The target is Cytoplasmic protein.

Target sequence: MHVISRAPFDAATNQFPNQAVALADLYRVIKREMYATPEDMKKRFPSLDRMKYREKWWVIDIGGGHLRVMFFADFERGKIFIKHITSHAEYDRLTEYYRRNKE

Starting minibinder sequence: QLSPEEEEDLLDLFFIFAEIYFSPAPAAGAARLSTPTLARRFRGFANNGMGSELAPISDEEFLRIVERLRRALQ

Nothing here was measured: every structure and every outcome is a prediction.

## Trial 1: Positions 48 and 49

Changing N to L at position 48 and G to S at position 49 probably left the binder holding the target about as tightly as before. In the binder's third helix, N48 had hydrogen-bonded to target K83. Leucine lost that bond but lay against both K83 and target F81. S49 kept glycine's backbone hydrogen bond to target S5, added one to the backbone of target I4, and touched F81. Gains and losses may have cancelled, and the starting sequence remained the working design.

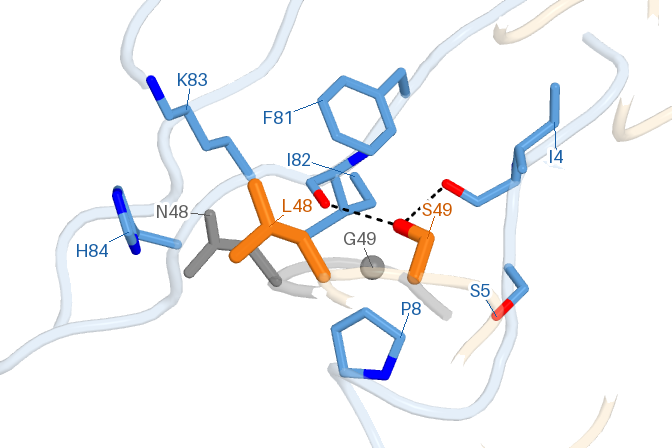
N to L at position 48 and G to S at position 49 near target F81 and K83, with old side chains gray, new ones orange and target residues blue. Each close-up shows one of several predicted models, with close polar atoms joined by dashes; the description keeps to bonds found in a majority of the models.

## Trial 2: Positions 13, 49 and 73

Together, L to A at position 13, G to S at position 49 and L to I at position 73 rendered the binder stickier in the prediction. In the first helix, L13 had touched target I4 and F81, whereas alanine reached only F81. S49 added contact with F81 and a hydrogen bond to the backbone of target I82. Position 73, in the fourth helix, had no lasting target contact either way. No single substitution could be credited, and all three entered the working design.

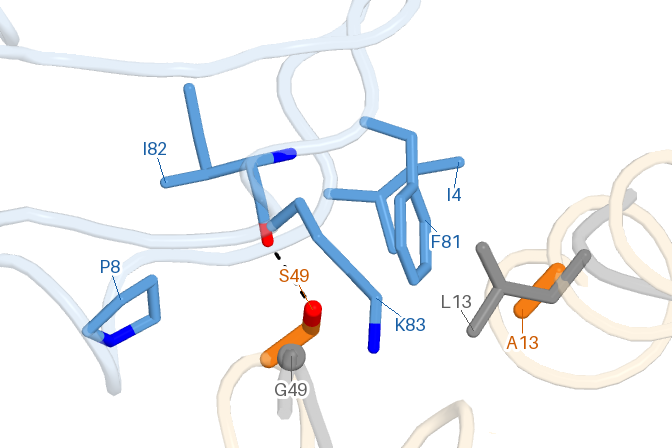
L to A at position 13 and G to S at position 49, with target I4, F81 and I82.

## Trial 3: Position 13

With A to M at position 13, predicted binding went down. Alanine had rested against target F81, but with methionine the binder could not be placed reliably. Perhaps the long side chain needed more room than this spot offered, though there were no trustworthy new contacts to confirm it. A13 stayed.

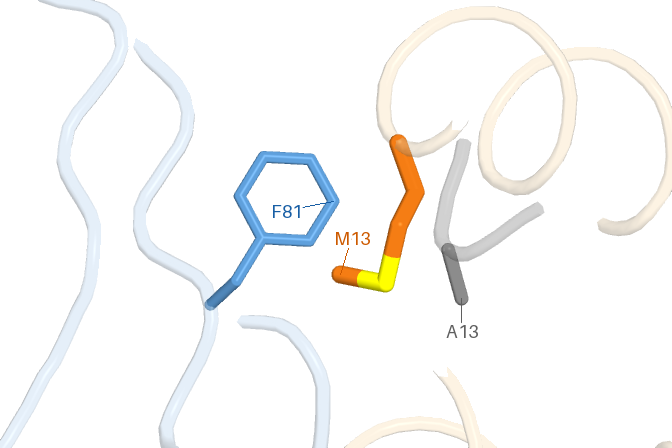
A to M at position 13, beside target F81.

## Trial 4: Position 9

Here's what D to E at position 9 did to this binder: it lowered predicted affinity. D9, in the first helix, had hydrogen-bonded to target H2 and leaned on target I4. The glutamate variant had no dependable binding arrangement. Both side chains are negative, so the extra methylene may have put the carboxylate out of position. D9 was kept.

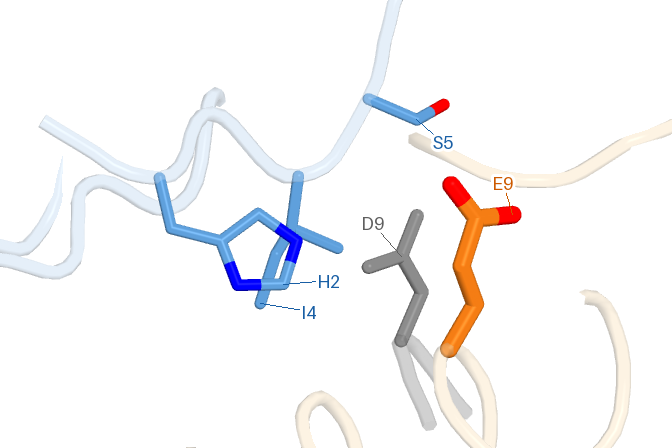
D to E at position 9, with target H2, I4 and S5.

## Trial 5: Positions 9 and 45

When D to E at position 9 and F to W at position 45 were modeled together, the complex was greatly destabilized. Binder F45, in the third helix, had nestled against target W57, F81 and K83, with a backbone hydrogen bond to K83. Where the variant sat was uncertain. The loss exceeded that from E9 alone, suggesting that the larger tryptophan ring also fitted poorly. Neither substitution was kept.

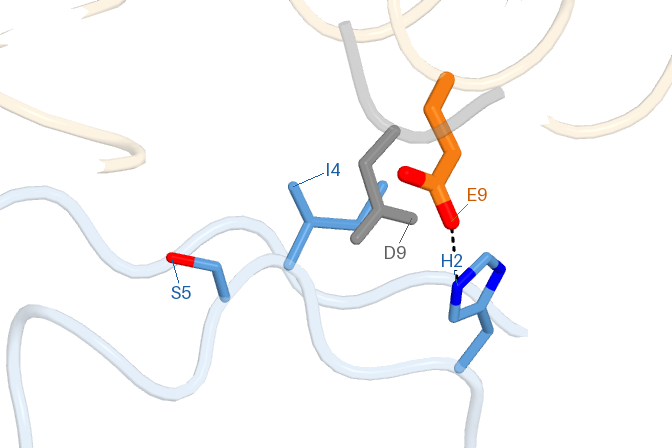
D to E at position 9, one of this trial's substitutions, near target H2 and I4.

## Trial 6: Position 48

In this model, N to L at position 48 appeared to leave the binder far better at binding the target. Asparagine had been hydrogen-bonding to target H84. Leucine instead lay against target F81, and binder I20 gained a backbone hydrogen bond to target K56. Covering an aromatic ring with a nonpolar side chain was plausibly worth more than a polar bond that water could replace.

The same leucine had brought no net gain alongside S49 in trial 1. That variant lacked only A13 and I73, so the background mattered, most likely through position 13, which also touched F81. L48 joined the working design.

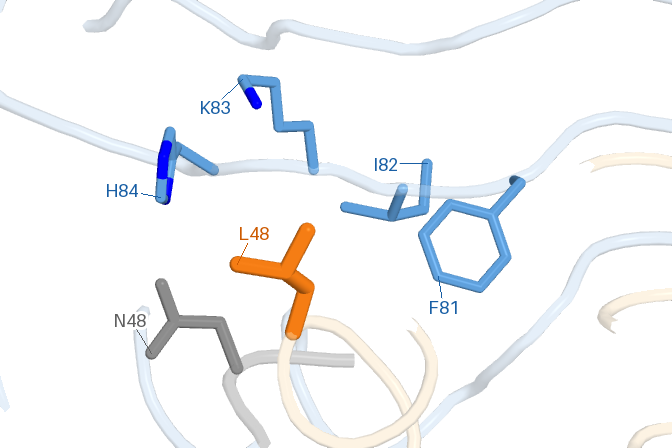
N to L at position 48, with target F81, K83 and H84.

## Trial 7: Position 15

Swapping F to R at position 15 probably left the binder gripping the target much less tightly in the model. This first-helix phenylalanine had made no consistent target contact, but arginine brought a positive charge close to target R77. Repulsion was the likely cause, a reminder that a position without contacts can still feel nearby charges. F15 stayed.

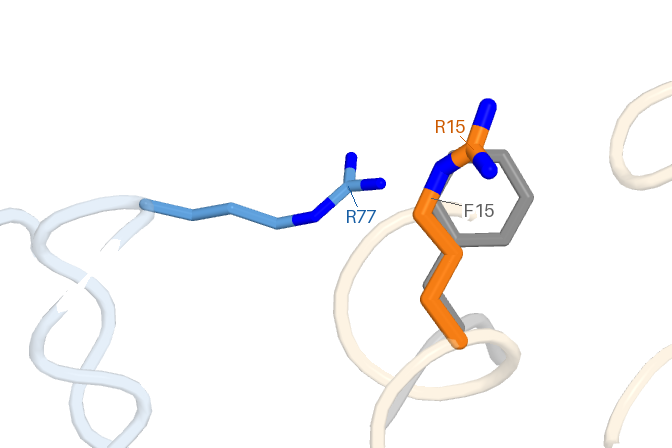
F to R at position 15, beside target R77.

## Trial 8: Position 9

In the prediction, D to H at position 9 rendered the binder far less sticky toward the target. No clear docking geometry emerged to replace the one in which aspartate met target H2 and I4. Histidine is bulkier and lacks the negative charge. Taken with the glutamate result, this suggested that the site suited a short acidic side chain, and D9 remained.

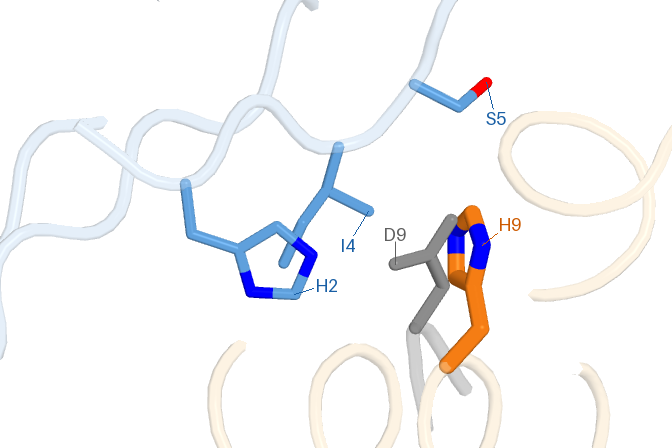
D to H at position 9, with target H2, I4 and S5.

## Trial 9: Positions 46, 49 and 52

With A to N at position 46, S to H at position 49 and S to A at position 52, computed binding fell sharply. In the third helix, A46 had only grazed target F81, and S52 target A7. S49, however, had hydrogen-bonded to the backbone of target I4, S5 and I82. Putting a ring in that small serine's place was the likeliest problem, but the substitutions came together and the variant's placement was unresolved. All were dropped.

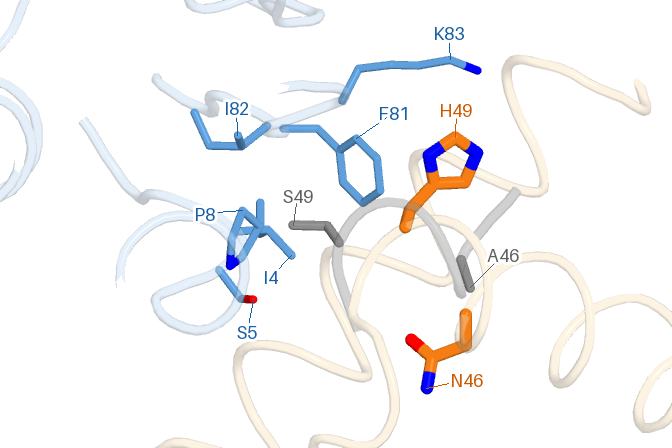
S to H at position 49 and A to N at position 46, near target I4, S5, F81 and I82.

## Trial 10: Position 16

The substitution of I to V at position 16 lowered predicted affinity a great deal. Both side chains reached from the first helix to target F72 and F81, and binder D12 even gained packing and a hydrogen bond with target H2. The contacts therefore did not explain the loss. Valine, one carbon smaller, may have filled the space by the rings less snugly. I16 was retained.

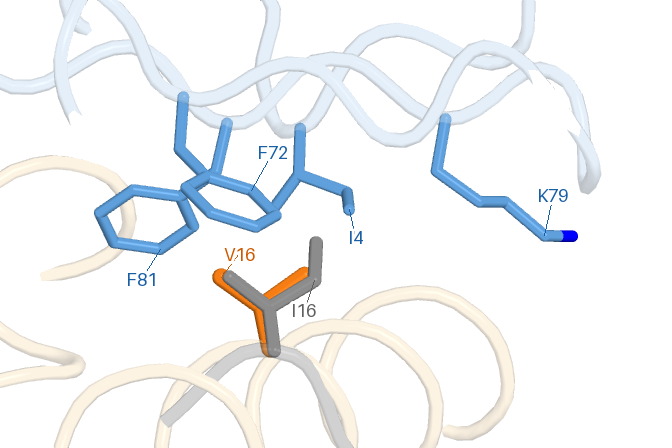
I to V at position 16, with target F72 and F81.

## Trial 11: Positions 13 and 50

When A to F at position 13 and M to A at position 50 were modeled, the complex was strongly destabilized. F13 reached target I4 as well as F81, while A50, in the third helix, lost methionine's hold on I4. The binder also shifted: its I20 left target F72, its L48 left F81, and its S49 lost the bond to the I4 backbone.

Crowding at position 13 would fit the earlier leucine and methionine results, although removing M50 could also have been responsible. The working design was unchanged.

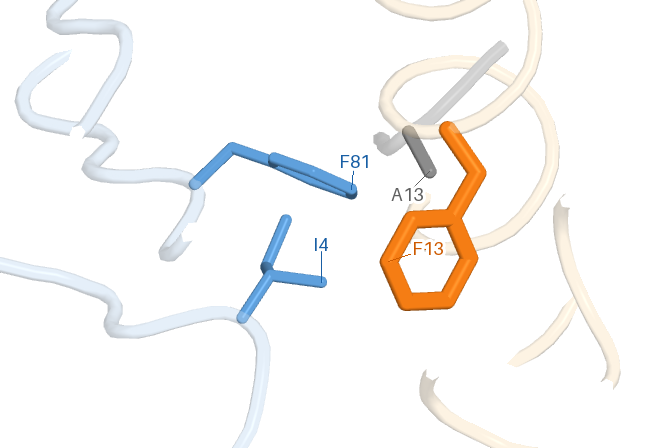
A to F at position 13, with target I4 and F81.

## Trial 12: Position 16

In this model, I to F at position 16 appeared to make the binder much worse at binding. The ring kept isoleucine's contacts with target F72 and F81 and spread onto target I4, A73, D74, K79 and I80. Meanwhile, binder F45 picked up F72, but both it and binder I20 lost target W57. The larger residue seemed to gain its contacts at its neighbors' expense. With smaller and larger replacements both disfavored, I16 stayed.

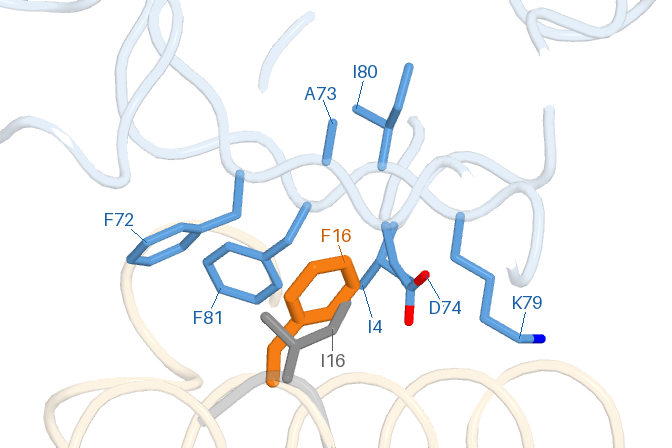
I to F at position 16, among target I4, F72, D74, K79 and F81.

## Trial 13: Positions 19 and 52

Changing E to I at position 19 and S to P at position 52 was predicted to leave the binder holding the target more tightly. In the first helix, E19 had only brushed target K56 and F72. Isoleucine did likewise and also skimmed target D74. Proline turned serine's glancing touch on target A7 into real packing, and binder F15 settled against target R77.

Better nonpolar contact at the edges of the site may have helped, as may removing a negative charge near D74. The contributions could not be separated, and both substitutions entered the working design.

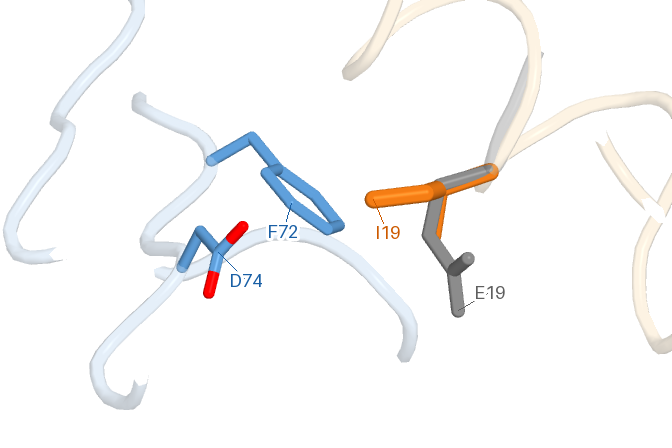
E to I at position 19, near target F72 and D74.

## Trial 14: Positions 12 and 20

The pairing of D to E at position 12 with I to V at position 20 rendered the modeled binder far less sticky. In the first helix, D12 had formed salt bridges with target R77 and K79. Glutamate touched target I4 and K79 but kept only the R77 bridge. V20 retained target K56 and F72 but no longer reached W57. New contact between binder E8 and target H2 evidently did not compensate. Either loss could have mattered, and neither substitution was adopted.

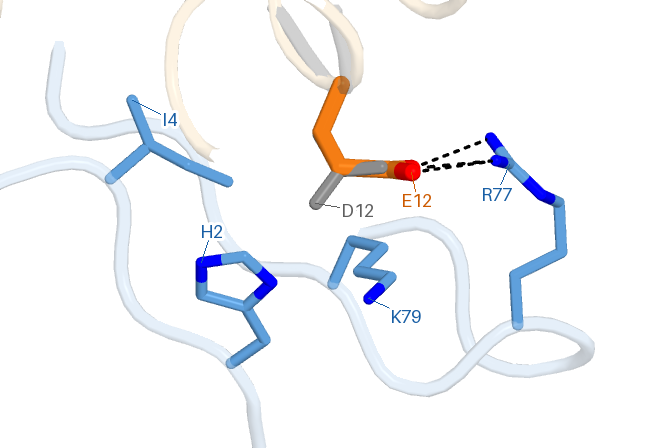
D to E at position 12, with target H2, I4, R77 and K79.

## Trial 15: Positions 20, 45 and 48

With I to L at position 20, F to G at position 45 and L to F at position 48, expected binding dropped steeply. The original residues had together covered target W57, F72, F81 and K83, and the variant found no convincing seat on the target. Glycine removes an entire aromatic side chain and tends to loosen helices, making it a natural suspect, though it was not tested alone. None of these was carried forward.

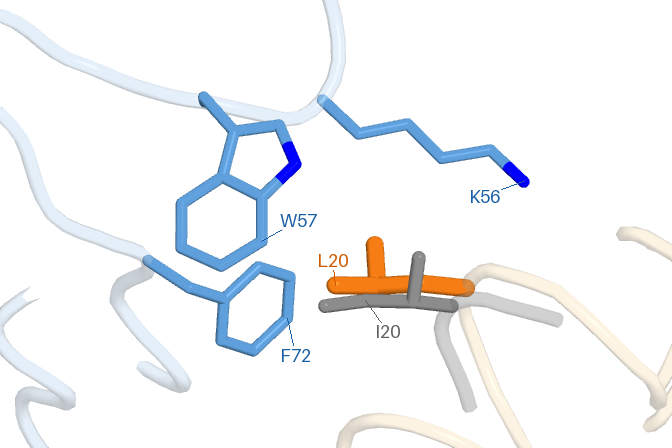
I to L at position 20, with target K56, W57 and F72.

## Trial 16: Positions 9, 49 and 50

Here's what D to F at position 9, S to L at position 49 and M to P at position 50 did: they greatly lowered predicted affinity. All three original residues had engaged target I4, and the new complex was too uncertain to read contacts from. Phenylalanine and leucine cannot make the side-chain hydrogen bonds of D9 and S49, and proline can disrupt a helix, so any of them might have contributed. The working design stood.

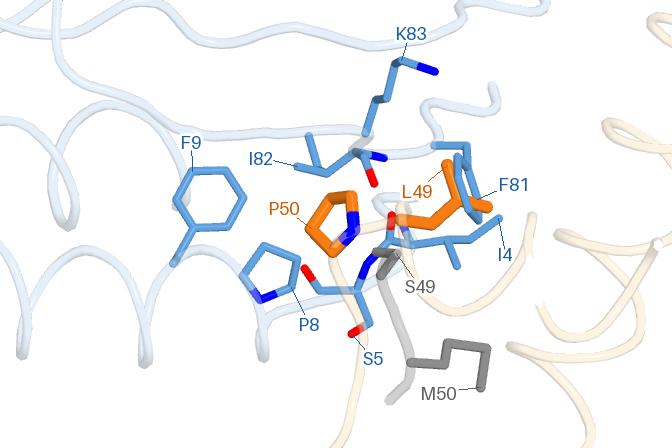
S to L at position 49 and M to P at position 50, laid onto the earlier design's pose near target I4, S5, F81 and I82.

## The resulting design

The best design came from trial 13 and was predicted to bind far better than the start, with a confidently modeled interface. It carried A13, I19, L48, S49, P52 and I73.

Final sequence: QLSPEEEEDLLDAFFIFAIIYFSPAPAAGAARLSTPTLARRFRGFANLSMGPELAPISDEEFLRIVERLRRAIQ

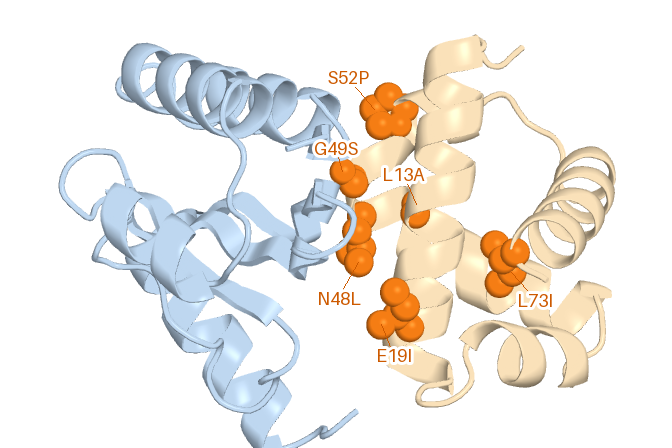
The whole final complex, with the target pale blue, the binder pale orange and side chains that differ from the start as orange spheres.

## What this target wants

The predictions favored a closely fitted nonpolar surface, built from the binder's first and third helices, over the target's strands. Target F81 was central, met by binder A13, I16, F45, L48 and S49. Binder I16 and I20 covered target F72, I20 and F45 covered target W57, and M50 covered target I4. Size appeared to matter throughout: small at position 13, isoleucine at 16 and leucine at 48. The support for I20, F45 and M50, and for nonpolar I19 and P52 at the edges, came only from combined substitutions.

Around that core, the predictions favored short polar side chains on the binder: D9 for target H2, D12 for target R77 and K79, and S49 for the target backbone. They argued against bulk at position 13, resizing position 16, replacing D9 even with glutamate, and a positive charge at position 15. Variants that put large residues at position 49 or gave up contact with target W57 were also predicted to bind much less well.